# Design review: a nanobody against an HTH tetR-type domain-containing protein

The surface this nanobody covers on its target, an HTH tetR-type domain-containing protein, runs along a helix of mixed charged and hydrophobic residues and into the loop that follows. A patch near the N-terminus and a more distant segment of the chain form its edges. Every structure here, and every gain, loss or tie, comes from computation rather than measurement.

Target sequence: MVKQTFLNLPDEKKKRITAALLHEFSNHALIDAQVARIVKDANIARGAFYKYFDNLTDAYTYLYRIAIQEIHMNMHPSEKFDPAFFYDRVCEFISETQHSKYEAMMKLHMLRNEAALPSAMKTNSEQLLKMSPEMWSAMVLSHEVINSVFVDPENREKNLKRFKESLYLIDRGSKR

Starting nanobody: EVQLVESGGGLVQAGGSLRLSCVASGISILTDGMAWYRQPPGNERDWVATITEVRTYYADSVKGRFTVSRDNAKNTLYLQMNSLEPEDTATYYCWDNDNYIWGQGTLVTVSS

The predicted pose of the binder on its target:
């Protein structure tokens, strides 16, 4: 978890360190990342890094959450299952990711880094159990199709088409 | 138990001000993307404002009148609403985008 010492930094310094994180994680998968490059780029001491983050995974997780928050800023929740809504939301997320400064980091996330992260950090199981089967299915399928677009771009259209068709099958099933 | 609880709603005359609070319990909202939504009577829920780790965003209808903020020590999200208009009458909900949690809502009524 990112430490309070970092969160309390003056905005200029916090932004400089965050930019150094983005540079490192845009160019290196988490397993290949180095504190030494980050601290040199941010012009801080190595010891200061550990005052801000326990390790590279914590720094990565902090940056990833910022990226998701920024990519999702115009994407609003839905309380109802709507296949057209979920399809459009996925297409918008892909487009916003591809037009953001986070694109390279997000691609590495999907290709390399997500599998290396702790499972407990990926899931709010209490809230997932409250979801209807169709809403839960939409969320899981959305995550899978987004990953497929970045991991297997040659089949983007096939994967998006299957996602859309799957949502409409689920919609028809939920009305029986 | 994880929950968000809004408060500070009530009846106010047009031109007045209110400050809404959203207190989180069972989770920390310290670095979360948080938002305010509102549901006017008989209408769908509309986005009002968002706060992220890096900045704030506002719907055009509230820009310059509403301010979203948070107090990390109190694990609380705020919405300062100034220059209220009858069209601002709605139930206001806080939303945690990182954890996918809605609050219970607080009613704001703006009389002419």
């Amino acid at each position: 978890m990112v430490k309070q010492t970092f969160l309390n930094l003056p905005d200029e310094k916090k932004k400089r360190i965050t930019a150094a994180l983005l540079h490192e994680f845009s160019n290196h998968a988490l397993i290949d990342a180095q504190v030494a490059r980050i601290v040199k780029d941010a012009n801080i001491a190595r010891g200061a890094f550990y005052k801000y983050f326990d390790n590279l995974t914590d720094a990565y997780t902090y940056l990833y959450r910022i990226a998701i928050q920024e990519i999702h800023m115009n994407m609003h929740p839905s309380e109802k299952f709507d296949p057209a809504f979920f399809y459009d939301r996925v297409c918008e997320f892909i487009s916003e990711t591809q037009h953001s400064k986070y694109e390279a980091m997000m691609k590495l996330h999907m290709l390399r880094n997500e599998a290396a992260l702790p499972s407990a950090m990926k899931t709010n199981s209490e809230q997932l159990l409250k979801m209807s089967p169709e809403m839960w299915s939409a969320m899981v399928l959305s995550h899978e199709v987004i990953n497929s677009v970045f991991v297997d771009p040659e089949n983007r259209e096939k994967n998006l088409k299957r996602f859309k068709e799957s949502l409409y099958l689920i919609d028809r099933g939920s009305k029986r | 138990e994880v929950q968000l609880v809004e408060s500070g709603g009530g009846l106010v005359q047009a031109g007045g001000s209110l400050r809404l609070s959203c207190v989180a319990s069972g989770i920390s909202i310290l670095t979360d993307g948080m938002a305010w939504y509102r549901q006017p009577p008989g209408n769908e829920r509309d986005w009002v404002a968002t706060i992220t780790e890096v900045r704030t965003y506002y719907a055009d209808s509230v820009k310059g009148r509403f301010t979203v903020s948070r107090d990390n020590a109190k694990n609380t999200l705020y919405l300062q609403m100034n220059s209220l208009e009858p069209e601002d009458t709605a139930t206001y909900y806080c939303w945690d985008n990182d954890n996918y949690i809605w609050g219970q809502g607080t009613l704001v009524t703006v009389s002419s």

Numbering is sequential along each chain, with no antibody scheme. Mutations are always in the binder, and each mutant is built on and compared with the incumbent, the best design so far.

## 1. T31V

Binder T31, in CDR1, rests on target L7 and hydrogen-bonds to R65, while its backbone bonds to Q69. The T31V interaction is predicted to keep the strength of the incumbent, so the starting design stays.

Valine retains L7 and the backbone bond and lies against target Y62 and R65. That packing may offset the missing hydroxyl and the hydrogen bonds lost at binder Y57 and D98.

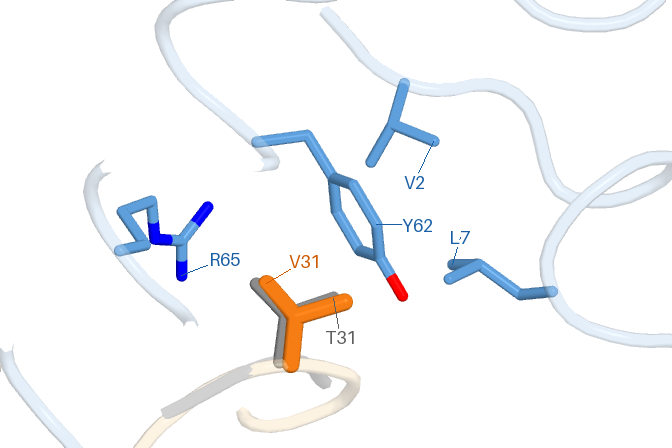
T31V with target V2, L7, Y62 and R65; close-ups show the old side chain in gray, the new in orange and target residues in blue. Here and below, any dashes link polar atoms that lie close in one sampled model; only those that persist from model to model count as bonds in the text.

## 2. E53A

Binder E53, in CDR2, forms a salt bridge with target K14, hydrogen-bonds to Y62 and leans on Y62 and I66. With E53A, predicted affinity rises, and the mutant becomes the incumbent.

Only the backbone bond to target Q69 survives, but binder T52 and Y57 now pack against target E70, and V54 against I66. A carboxylate beside hydrophobic I66 may cost more in shed water than its salt bridge repays.

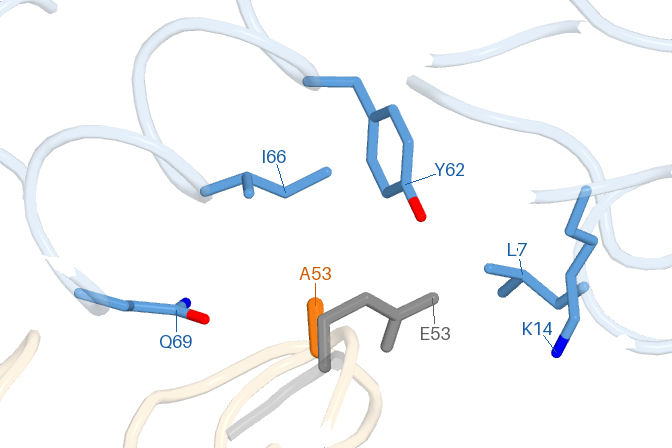
E53A with target L7, K14, Y62, I66 and Q69.

## 3. N97F

Binder N97, in CDR3, only grazes target H72. What N97F does to modelled binding is weaken it, and it is dropped.

The ring merely brushes target H72 and M75, while binder W47 loses its packing on target H76, and T52 on E70. The bulk seems to disturb the fit without finding a pocket.

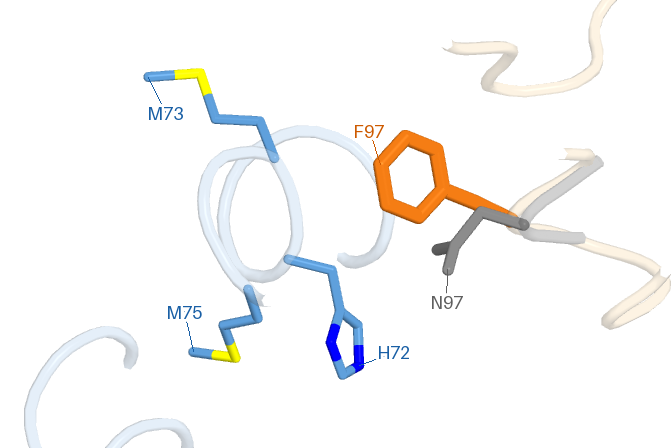
N97F with target H72, M73 and M75.

## 4. T52E and D98Y

Binder T52, in CDR2, sits against target Q69 and E70 and hydrogen-bonds to E70. D98, in CDR3, pairs with target R65 and bonds to Q69. Here is the call for this pair: predicted binding is sharply down, and the incumbent stays.

No reliable bound arrangement emerges. Placing an acid beside target E70 and removing one from R65 are both plausible causes, but they cannot be separated.

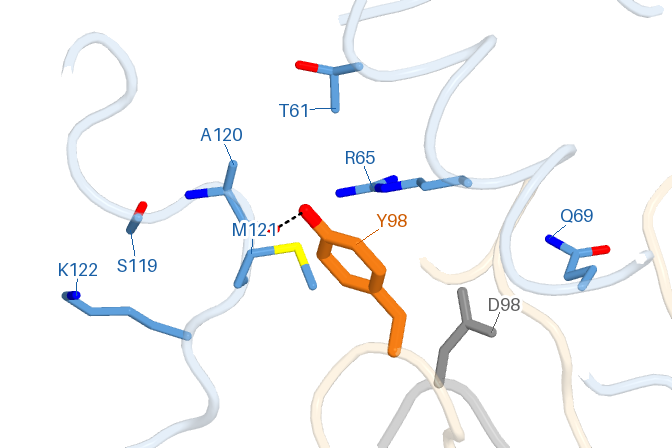
D98Y with target T61, R65, Q69, S119, A120, M121 and K122.

## 5. G33M

Binder G33, in CDR1, has only slight contact with target Q69. The G33M interaction is expected to match the incumbent's strength, and the mutation is set aside.

Methionine reaches target Q69, H72 and M73, but binder T52 and V54 lose their hold on target E70. The gain and loss may cancel.

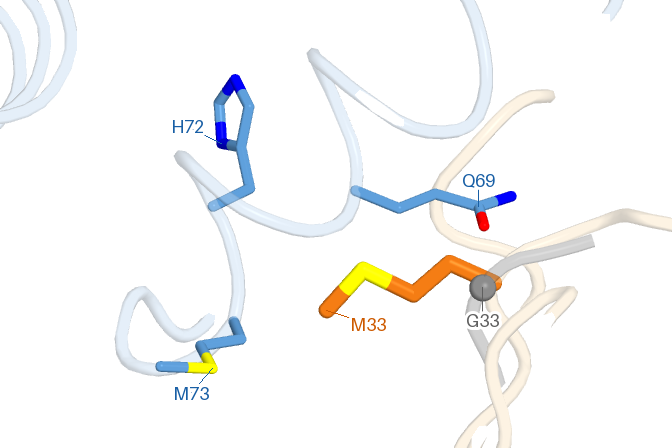
G33M with target Q69, H72 and M73.

## 6. T31E and V54L

Binder T31 touches target L7, R65 and Q69, and V54, in CDR2, lies against I66 and E70. With T31E and V54L, computed affinity falls, and neither is kept.

E31 gains a salt bridge to target R65 and contact with V2, while L54 keeps I66 but loses E70. Leucine may fit less well here, although the pair does not isolate it.

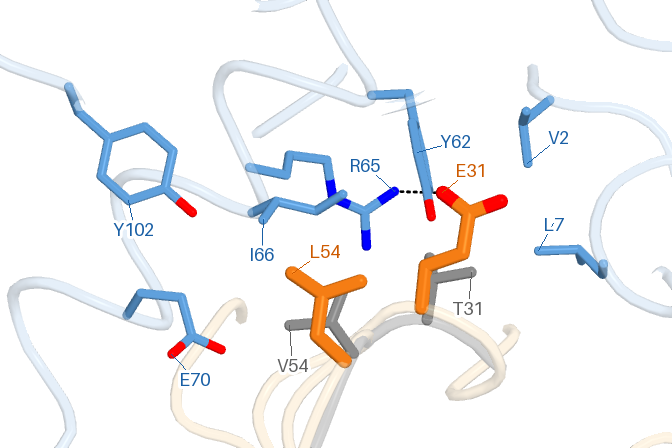
T31E and V54L with target V2, L7, Y62, R65, I66, E70 and Y102.

## 7. T31E and G33M

Binder T31 bonds to target R65 and Q69, and nearby G33 skims Q69. The predicted effect of T31E with G33M is to weaken binding, so both are dropped.

E31 lies on target L7 and R65 without a salt bridge, and M33 meets Q69 and H72. Binder T52 and V54 again leave target E70. Since G33M alone ties, the cost may come from T31E or from crowding two longer side chains into CDR1.

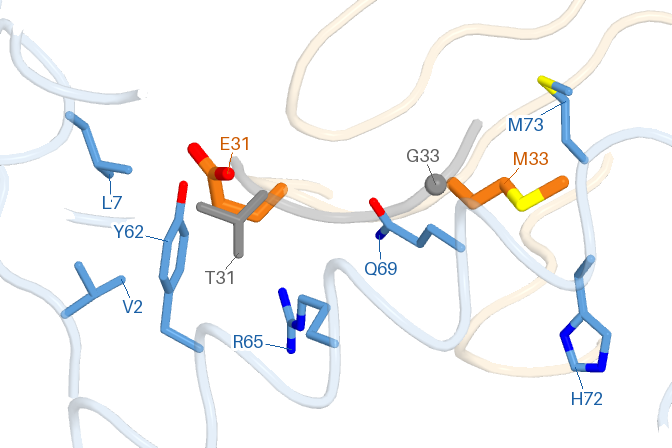
T31E and G33M with target V2, L7, Y62, R65, Q69, H72 and M73.

## 8. T31S and D98E

Binder T31 and D98 both make polar contacts with target R65 and Q69. The call for T31S with D98E is that modelled binding is far down, and the incumbent stands.

The complex cannot be placed with confidence, although both mutations are conservative. The geometry around target R65 may be exacting, but neither mutation can be singled out.

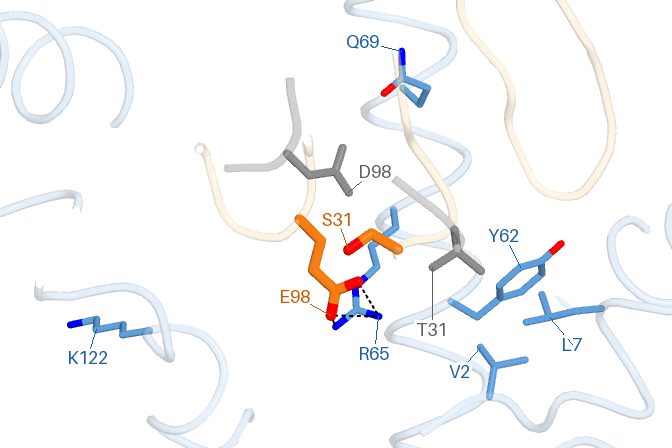
T31S and D98E with target V2, L7, Y62, R65, Q69 and K122.

## 9. D32H

Binder D32, in CDR1, forms salt bridges with target R65 and K122. The D32H interaction is predicted to lose much of the incumbent's strength, and the aspartate stays.

Histidine hardly reaches target R65 and Q69. Binder T31 also loses its side-chain bond to target R65, and T52 leaves E70. A negative charge between the two basic residues probably anchors this region.

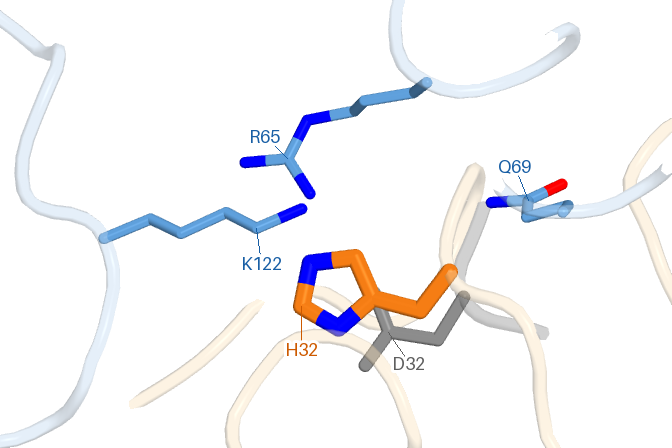
D32H with target R65, Q69 and K122.

## 10. Y100F

Binder Y100, in CDR3, lightly brushes target M131. With Y100F, expected affinity stays where it was, and the tyrosine is retained.

Phenylalanine settles on target T123 and M139. Binder T50 gains contact with target M73, while the framework loosens its hold on H76. The hydroxyl appears dispensable, with contacts rearranged to no net benefit.

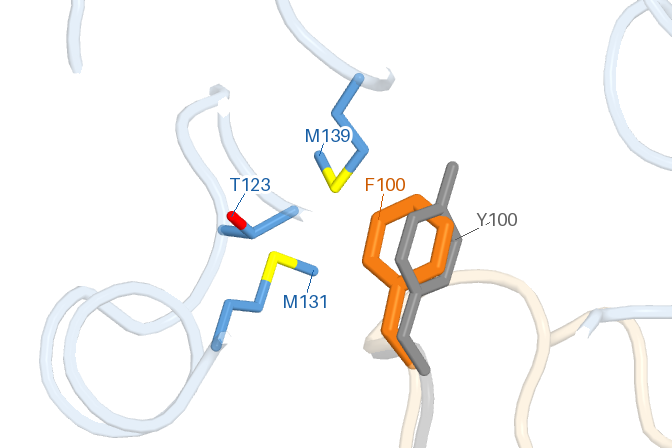
Y100F with target T123, M131 and M139.

## 11. W95E

Binder W95, at the base of CDR3, lies against target P77. What W95E does to predicted binding is weaken it greatly, and it is discarded.

No dependable model of the complex results. An aromatic face suits a proline ring, and glutamate offers no such surface. The tryptophan may also support the nanobody's own structure.

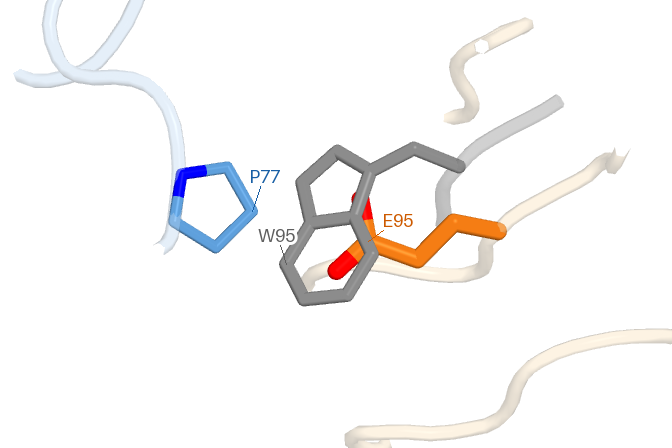
W95E with target P77.

## 12. Y57R

Binder Y57, in CDR2, hydrogen-bonds to target E70 and rests on E70 and M73. The call for Y57R is that computed binding is up, making it the incumbent alongside E53A.

Arginine keeps target M73 and hydrogen-bonds to N74, and binder T50, T52 and R55 all close onto M73. It forms no salt bridge, so the likely benefit is a flexible chain that reaches N74 and lets CDR2 gather around the methionine.

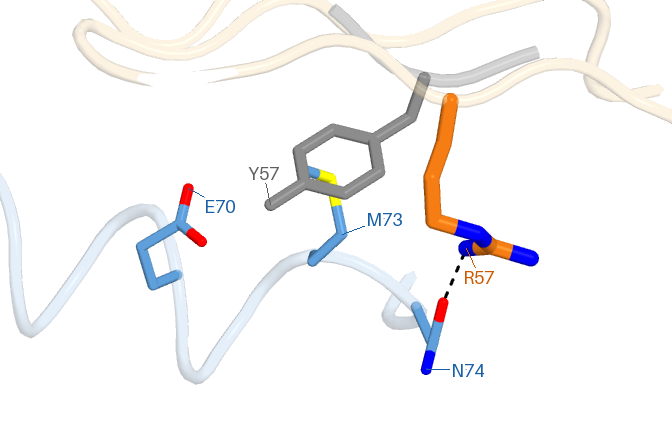
Y57R with target E70, M73 and N74.

## 13. T31E

In this incumbent, binder T31 touches target L7 and Y62 and bonds to R65 and Q69. The T31E interaction is predicted to hold the incumbent's strength, and the threonine stays.

Glutamate keeps only target L7 and the backbone bond to Q69, which may be most of what this position needs. T31E alone therefore does not readily explain the losses in mutants 6 and 7, though their background differs.

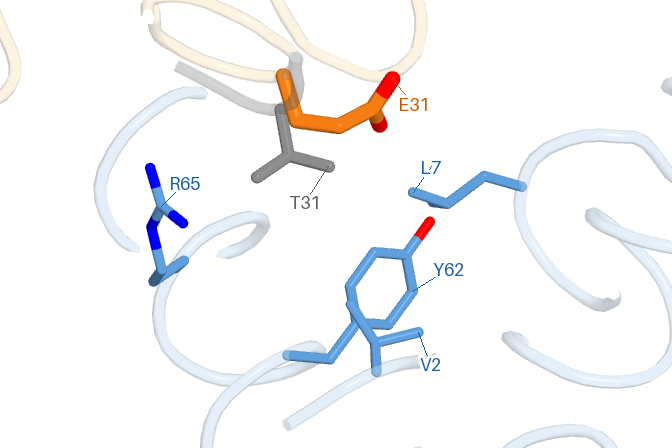
T31E with target V2, L7, Y62 and R65.

## 14. G33M

Binder G33 still only skims target Q69, now with R57 in place. With G33M, modelled affinity is unchanged, and the glycine remains.

Methionine again covers target Q69, H72 and M73, while binder T52 loses its bond to target E70 and V54 its packing there. The same apparent trade occurs on both backgrounds.

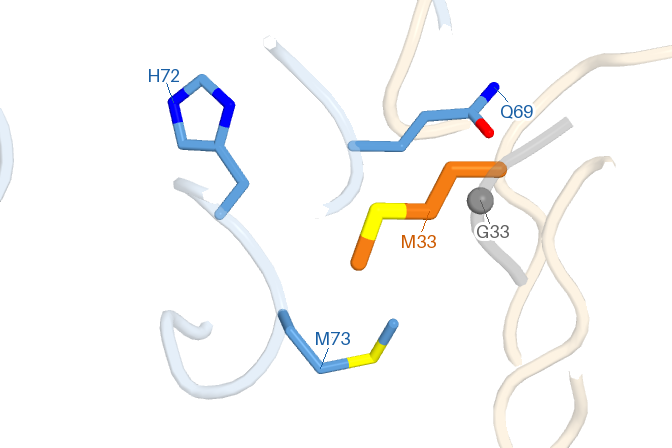
G33M with target Q69, H72 and M73.

## 15. T31L and R55S

Binder T31 contacts target L7, Y62, R65 and Q69. R55, in CDR2, lies on target E70 and M73 and forms a salt bridge with E70. Together, T31L and R55S leave predicted binding as it is, and neither is adopted.

L31 packs against target L7, Y62 and R65, and S55 hydrogen-bonds to E70. The salt bridge seems replaceable, unless leucine's packing masks its loss.

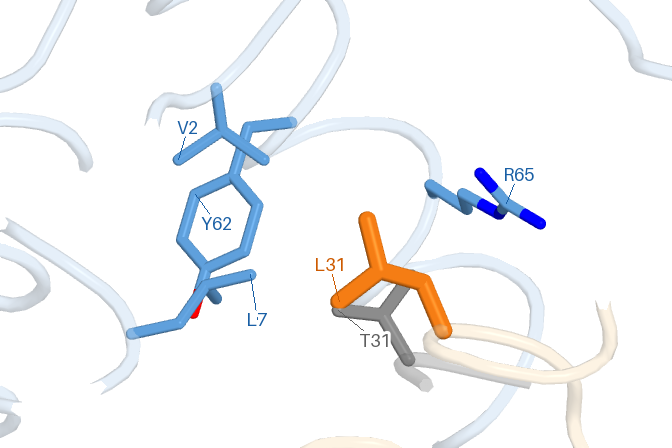
T31L with target V2, L7, Y62 and R65.

## 16. A53I and R57K

Binder A53 touches target I66 and bonds through its backbone to Q69, while R57 contacts M73 and N74. The call for A53I with R57K is that expected binding is up, and both enter the incumbent.

I53 packs against target Y62, R65, I66 and Q69, filling the site without glutamate's charge. K57 repeats arginine's contacts. This suggests isoleucine supplies the gain, but neither mutation is tested alone.

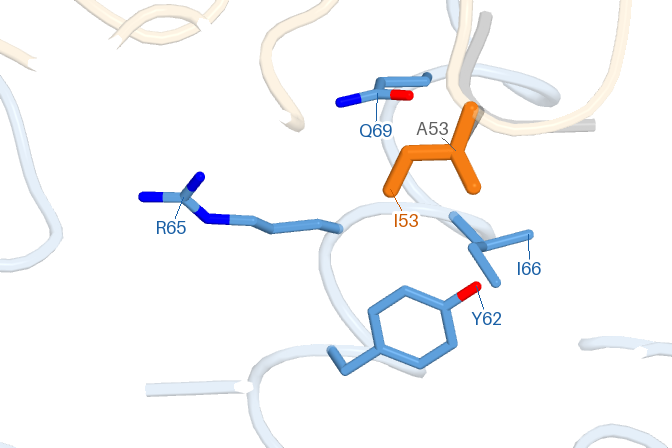
A53I with target Y62, R65, I66 and Q69.

## 17. S28D and R55G

Binder S28, in CDR1, has no lasting target contact, while R55 engages target E70 and M73. The double mutant's interaction is predicted to be far weaker than the incumbent's, and it is dropped.

D28 just grazes target M1, G55 makes no stable contact, and binder T52 loses its bond to target E70. Unlike serine, glycine has no side chain to offer E70 and may loosen CDR2, although S28D could contribute.

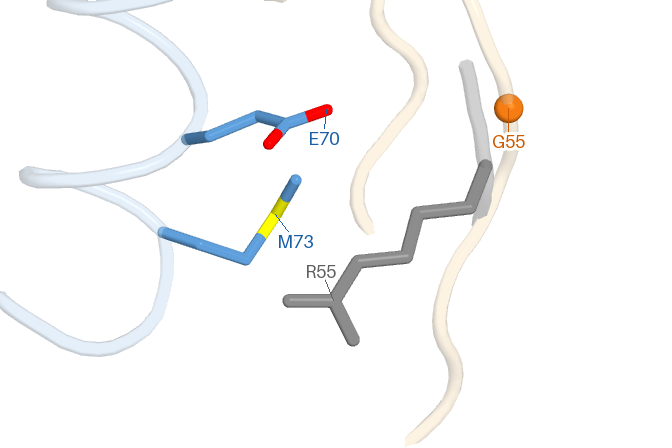
R55G with target E70 and M73.

## The final design

The best design is mutant 16, which differs from the start by E53I and Y57K. Its interface is modelled with confidence, and its predicted binding is far better than the starting design's.

Final nanobody: EVQLVESGGGLVQAGGSLRLSCVASGISILTDGMAWYRQPPGNERDWVATITIVRTKYADSVKGRFTVSRDNAKNTLYLQMNSLEPEDTATYYCWDNDNYIWGQGTLVTVSS

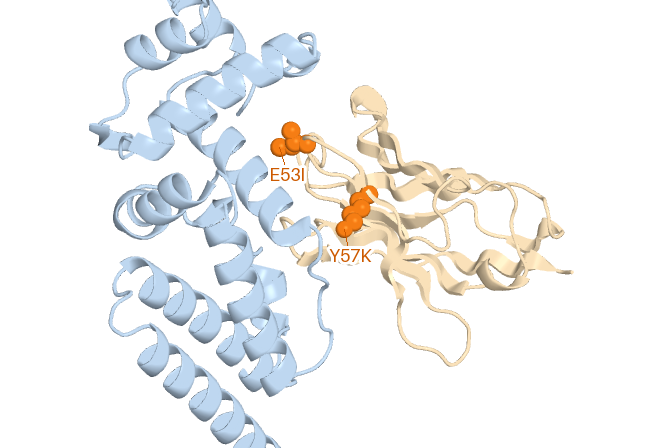
The final complex, with the target in pale blue, the binder in pale orange and the side chains that differ from the start as orange spheres.

## What this target wants

The predictions favor an uncharged, hydrophobic side chain at binder position 53, facing target Y62 and I66. At 57 they favor arginine or lysine, lying along target M73 and bonding to N74. They also support keeping an acid at binder 32 for target R65 and tryptophan at 95 for P77.

With less certainty, since these change only in pairs, the predictions favor retaining binder T52, V54 and D98, and a hydrogen-bond donor at 55 for target E70. Binder Y37, R45 and W47 cover target H76, P77 and E79 but remain untested.

Binder 31 tolerates valine or glutamate, 33 methionine and 100 phenylalanine, all without predicted gain. The predictions argue against a bulky ring at 97, against enlarging 31 and 33 together, and against counting on a salt bridge simply because it can form.